Side-chain swaps in a minibinder against a CASTOR ACT domain-containing protein

The target is a CASTOR ACT domain-containing protein from Mucoromycotina: MIALRILPDLFTLYQLPRAYKLPLAETADWPWYTISKTTSELSILLPAQVAPSWHQEPTIKVEENWRALQVDAQMDFGLVGILTAIISPLRDHGIPVFCVSTFDTDYILVKQDRLENAIGVLASVPDMLVKPGPSVLDEQHQ

The starting minibinder: SMSMREQIEPFKRANPRLVGPLFRLWHNNYKEDGDPEFDEEDYLRALKEYASPEDYEELKKKLEQ

The predicted pose of the binder on its target:
Amino acid sequence: MIALRILPDLFTLYQLPRAYKLPLAETADWPWYTISKTTSELSILLPAQVAPSWHQEPTIKVEENWRALQVDAQMDFGLVGILTAIISPLRDHGIPVFCVSTFDTDYILVKQDRLENAIGVLASVPDMLVKPGPSVLDEQHQ
Amino acid sequence: SMSMREQIEPFKRANPRLVGPLFRLWHNNYKEDGDPEFDEEDYLRALKEYASPEDYEELKKKLEQ
């Protein structure tokens, strides 16, 4: 059984030059982000409510309107094959994805205008639960 | 933990077309897969508050089956 949580947040993906100087004080205040620095680029995924200092720079590439599905329960399925089980049905229906894997979970991102279709596809997969999840901007009790 | 009302509220503003489908997903998760997190009283409160009158009557009836 794979459980997926549909996050209510919109996300924006930015591509910055590899040598772009990120203001560390700014990143410390972000409630949620992913940053990947490769040999070619600096790739940053942020909730749309975050207004980074570069948001309006015309030379920075921006892909807006992403919605996220987060893997909720991973322990019952092990580490192998969980992501494949999610992205393969989406690929088979022609739905483009962007994926982020972290230590504890996976985020599968689709464009907002594909979200309803993606949910329908995934809900029809055997042993897959799709349900609402919390905003990444909410504080959680511990 | 968050109530179903708290979970659905952000979708009402951000993507209102999903509200009905999300209630149908919760119902199907319970009836088809036996989702242990499903709380019938919580579901009915959220359904009455956020779903269309037609969806409320339909899904309330289906829950009784």

All structures and binding effects described here are computed predictions, and none has been measured.

Trial 1. The binder swap N15A is predicted to boost binding. In the loop between the binder's first two helices, asparagine only grazes target R67 and L115, and alanine is similarly loose against target P8 and R67. A few packing contacts elsewhere disappear, so the contacts do not explain the gain. This variant becomes the reference, the best design so far, on which the next swap is made and judged.

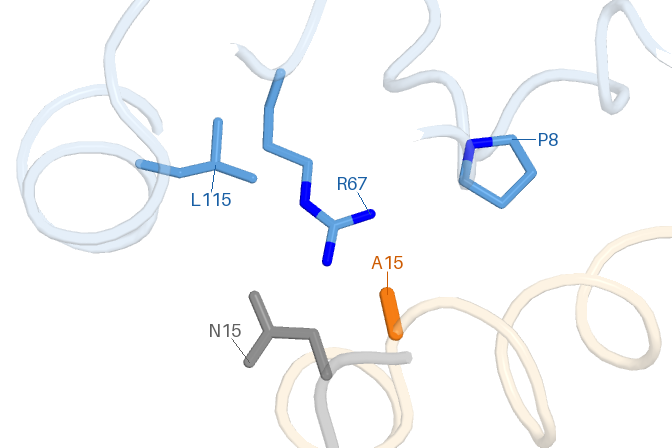
N15A, with the old side chain in gray, the new one in orange, and target P8, R67 and L115 in blue. Each close-up shows one of several predicted models, with close polar atoms joined by dashes; the text counts only contacts that most of the models share.

Trial 2. L18Q is predicted to diminish binding sharply. The leucine, in helix 2, rests against L115 on a target helix, whereas the glutamine variant cannot be placed reliably on the target. A polar amide probably suits this hydrophobic contact poorly. The reference keeps L18.

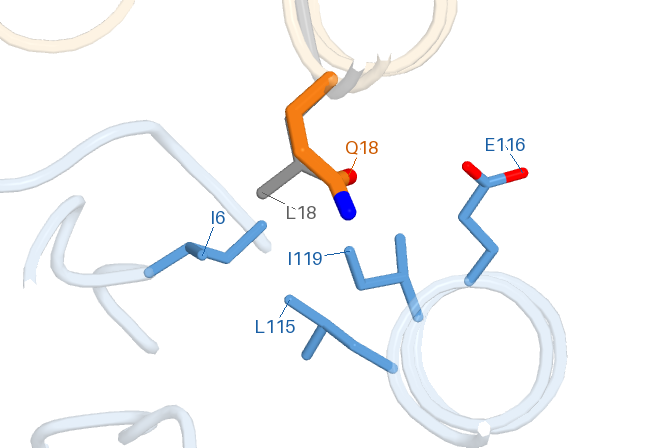
L18Q, overlaid on the reference pose, beside target I6, L115, E116 and I119.

Trial 3. D33K brings a large predicted boost in binding. The aspartate in helix 2 hardly reaches target M128 and L129. Lysine packs against L129 and hydrogen-bonds to the target backbone at A123, V125 and M128, plausibly because its long side chain carries a donor to carbonyl oxygens that aspartate would repel. Binder D35 also regains contact with target L129, and binder E37 pairs with target R5. D33K is carried forward.

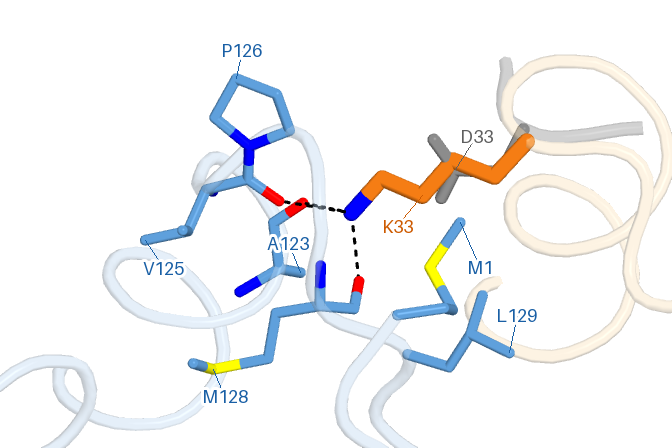
D33K with target A123, V125, P126, M128 and L129.

Trial 4. A14R leaves predicted binding about the same. Alanine, in helix 1, touches target P8 and hydrogen-bonds through its backbone to target R67. Arginine keeps both contacts and adds salt bridges to target D9 and D138 and a hydrogen bond to target S135. The cost of desolvating and ordering a flexible side chain may cancel these additions. The swap is not kept.

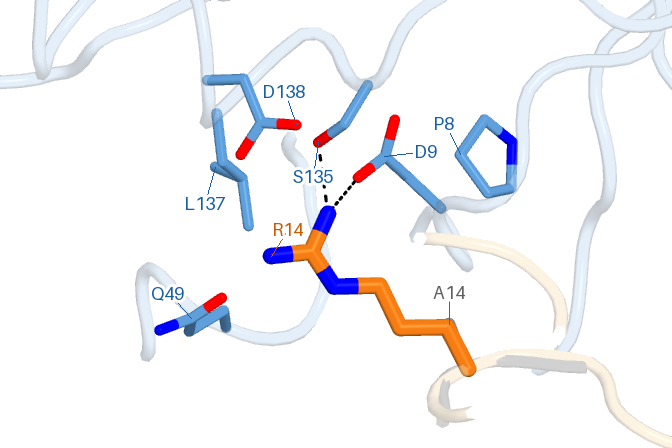
A14R with target P8, D9, S135 and D138.

Trial 5. The charge reversal R17E makes no appreciable difference to predicted binding. In the reference, this helix 2 arginine has no stable partner on the target. Glutamate forms a salt bridge with target R67 and a hydrogen bond to target Q112, and binder K33 gains packing against target M128. Loss of the bridge between binder E37 and target R5 may offset these gains. R17 stays.

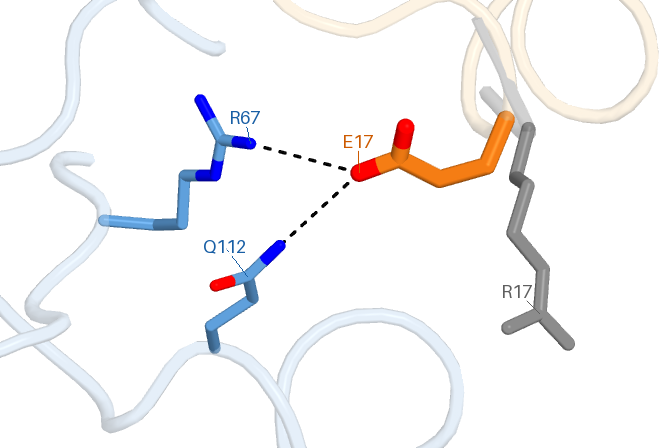
R17E with target R67 and Q112.

Trial 6. D39T is predicted to diminish binding. Neither residue at this binder loop position makes lasting contact with the target, and added packing between binder K33 and target M128 does not explain the decline. An effect on the loop's shape or charge is possible. The reference retains D39.

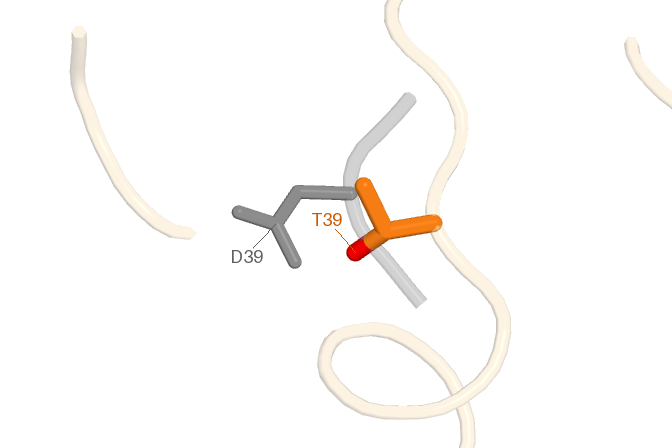
D39T, with no target residue near enough to be drawn.

Trial 7. With L25I, binding is predicted to diminish. Both isomers pack from helix 2 against target I119 and V130, although the variant loses the bridge from binder E37 to target R5. Isoleucine branches closer to the backbone, which may fit the helix or this hydrophobic patch less well. Leucine stays.

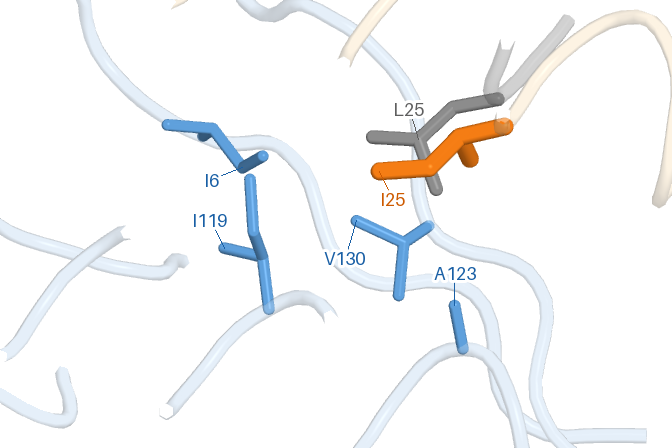
L25I with target I6, I119, A123 and V130.

Trial 8. A15T+E37L has little net effect on predicted binding. Both swaps lie in binder loops. Threonine turns a faint contact with target R67 into a hydrogen bond, but binder A14 loses its contacts with target R67 and P8, and binder L18 shifts from target L115 to E116. Leucine gives up salt bridges to target R5 and K131 while removing a negative charge near target D72. Gains and losses may balance, and neither swap is kept.

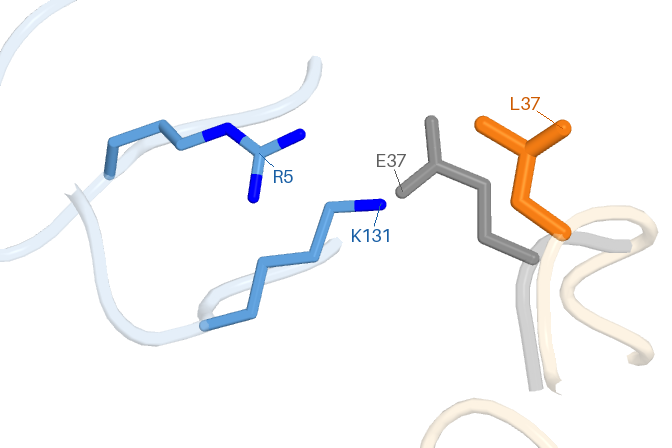
E37L with target R5 and K131.

Trial 9. Predicted binding holds steady with A14Y. Tyrosine preserves alanine's contact with target P8 and its backbone hydrogen bond to target R67, and extends to target Q49 and L137. As with arginine, reaching more of the surface from this position seems to earn little. The reference is unchanged.

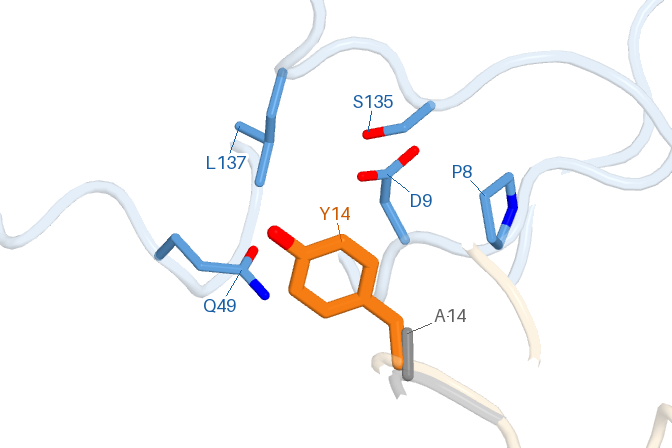
A14Y with target P8, Q49 and L137.

Trial 10. Q7R+L25E is predicted to diminish binding greatly. In the reference, Q7 in helix 1 brushes target R5 and P132, while L25 sits against target I119 and V130. The variant yields no dependable model of the complex. A carboxylate on that hydrophobic patch is a likely cause, although the arginine's share cannot be separated. Both swaps are dropped.

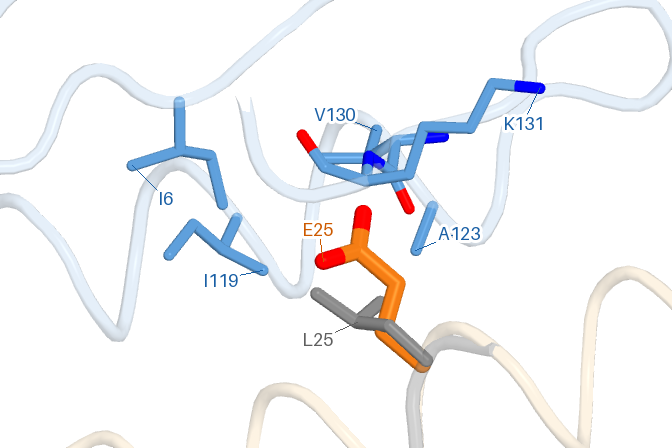
L25E, overlaid on the reference pose, beside target I6, I119, A123 and V130.

Trial 11. L22Y is predicted to diminish binding by a wide margin. Leucine in helix 2 lies against target P132, and tyrosine keeps that contact while also reaching target I6. The contacts alone do not account for the loss, but the larger ring may crowd the site or bury its hydroxyl without a partner. L22 is retained.

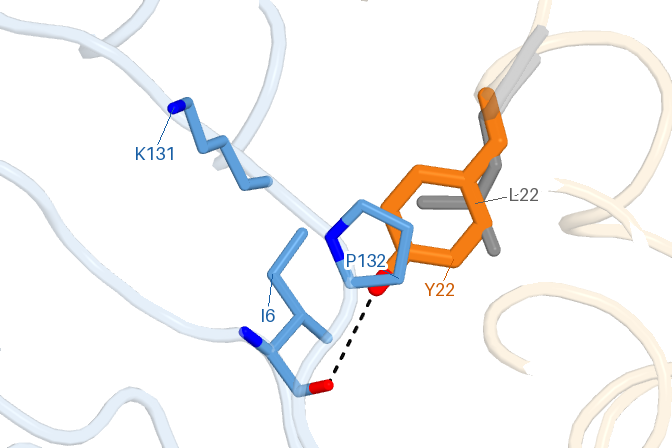
L22Y with target I6, K131 and P132.

Trial 12. L22V is predicted to be roughly neutral for binding. Valine still meets target P132, though binder D35 loses its packing against target L129 and binder E37 its bridge to target R5. Set beside tyrosine, this suggests that the position tolerates a smaller aliphatic group far better than a bulky aromatic one. The reference keeps leucine.

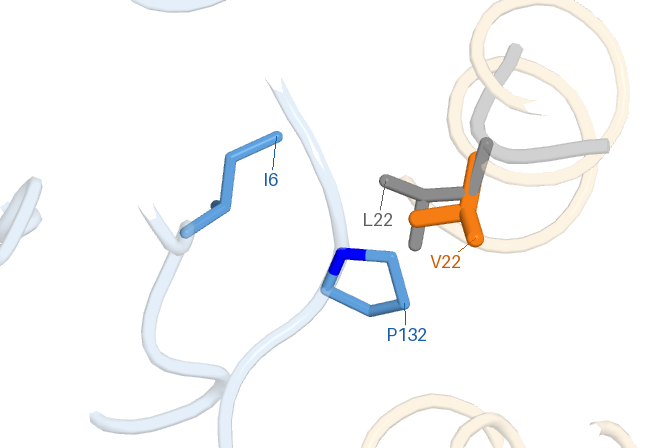
L22V with target I6 and P132.

Trial 13. For K33V, the prediction is diminished binding. Valine packs against target M1 and L129, but its side chain cannot hydrogen-bond to the target backbone at A123, V125 and M128. The bridge from binder E37 to target R5 also goes. Together with trial 3, this suggests that lysine's hydrogen bonds supply something packing alone cannot. K33 remains.

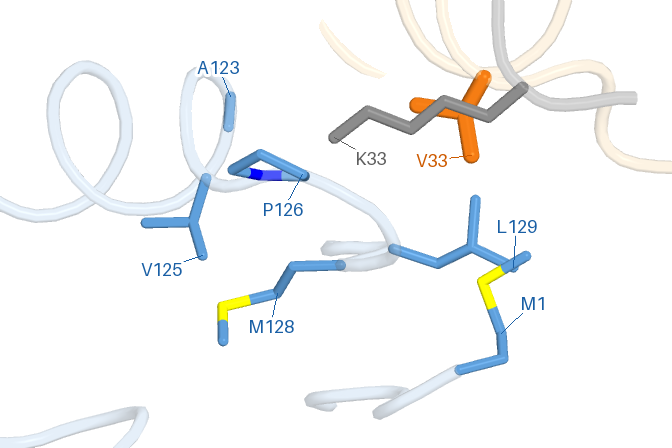
K33V with target M1, A123, V125, M128 and L129.

Trial 14. L25Y+E37Q is predicted to diminish binding severely. The swaps replace the leucine facing target I119 and V130 and neutralize the glutamate paired with target R5 and K131, and no reliable bound arrangement emerges. Losing that charge is tolerated in trial 8, so tyrosine's bulk is the likelier cause, though it is not tested alone. Neither swap is carried forward.

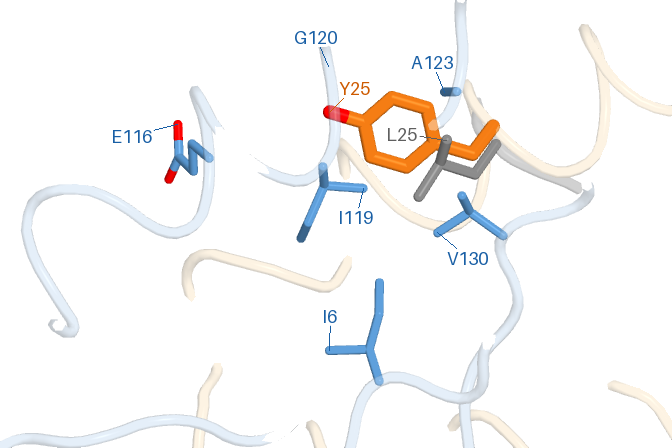
L25Y with target I6, I119, A123 and V130.

Trial 15. Q7Y+F11I, both in helix 1, is predicted to diminish binding steeply. Tyrosine replaces glutamine's light touch with packing along target P132, G133 and P134. However, where phenylalanine spans target I6, L7, P8 and P132, isoleucine reaches only P8, and binder A14 loses its own contact with that proline. Removing the phenylalanine ring probably outweighs the new packing, although the two effects are not isolated. The reference stands.

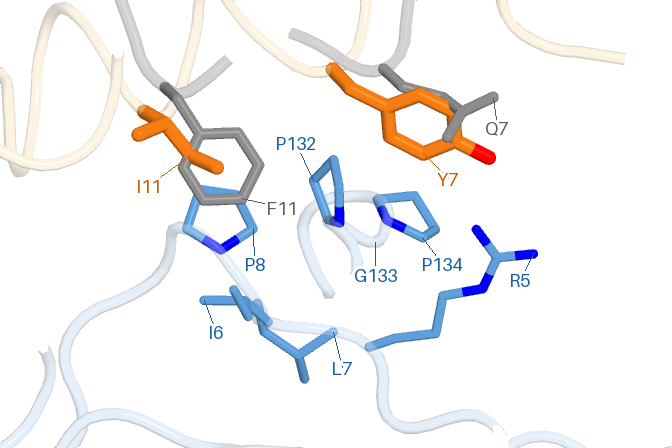
Q7Y+F11I with target I6, L7, P8, P132, G133 and P134.

Trial 16. Q7V+A14S is predicted to boost binding. Valine settles against target P132 and G133, where glutamine makes little contact. Serine exchanges alanine's packing against target P8 for a hydrogen bond to that residue's backbone, and keeps its own backbone bond to target R67. Binder M2 and L18 also gain contacts with target P134 and E116, respectively. Either swap or both could be responsible, and the pair enters the reference.

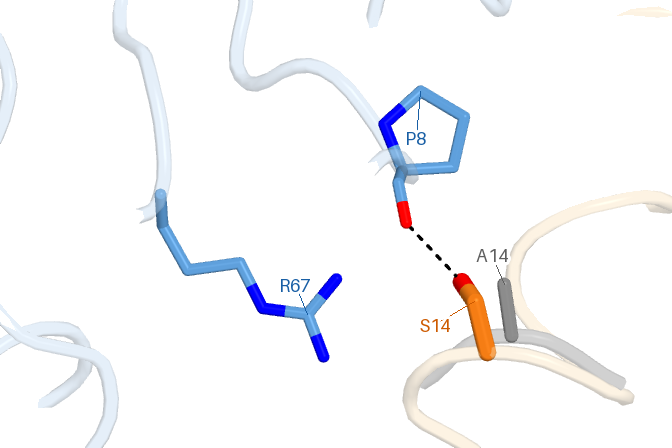
A14S with target P8 and R67.

Trial 17. S14R leaves predicted binding essentially unchanged. Arginine packs against target P8 in place of serine's hydrogen bond, while the backbone bond to target R67 persists. The serine hydroxyl therefore seems replaceable, which hints that V7 contributes more to the preceding gain. The reference keeps S14.

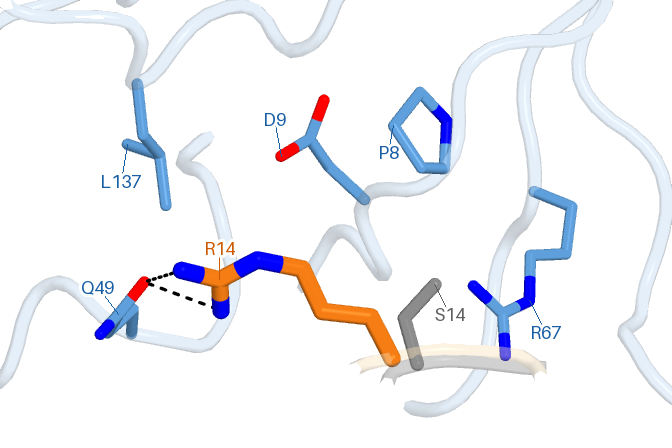
S14R with target P8, D9, Q49, R67 and L137.

The best design overall is that of trial 16, which carries Q7V+A14S+N15A+D33K. Together these swaps are predicted to boost binding greatly over the start, and the interface is modelled with confidence.

Its sequence: SMSMREVIEPFKRSAPRLVGPLFRLWHNNYKEKGDPEFDEEDYLRALKEYASPEDYEELKKKLEQ

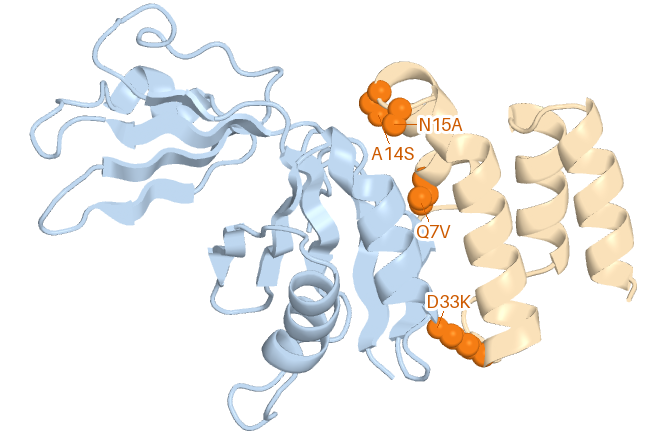
The final complex, with the target in pale blue, the binder in pale orange, and side chains that differ from the start as orange spheres.

Against this target, the predictions favor a closely fitted hydrophobic center. Binder F11 covers target I6, L7, P8 and P132, and binder V7, L22 and the unvaried W26 gather around that same P132. Leucine is favored at binder position 18, against the target helix bearing L115 and E116, and at position 25, against target I119 and V130. Position 22 accepts leucine or valine.

Among polar contacts, the clearest preference is for lysine at binder position 33, which donates hydrogen bonds to the target backbone. Alanine is favored over asparagine at position 15 and aspartate over threonine at 39, for reasons the contacts leave open. Position 14 accepts small and large side chains, and extra salt bridges from 14 or 17 bring no predicted benefit. The predictions argue against glutamine at 18, tyrosine at 22 and even isoleucine at 25. On the less direct evidence of paired swaps, they also disfavor charge or aromatic bulk at 25 and loss of the ring at 11.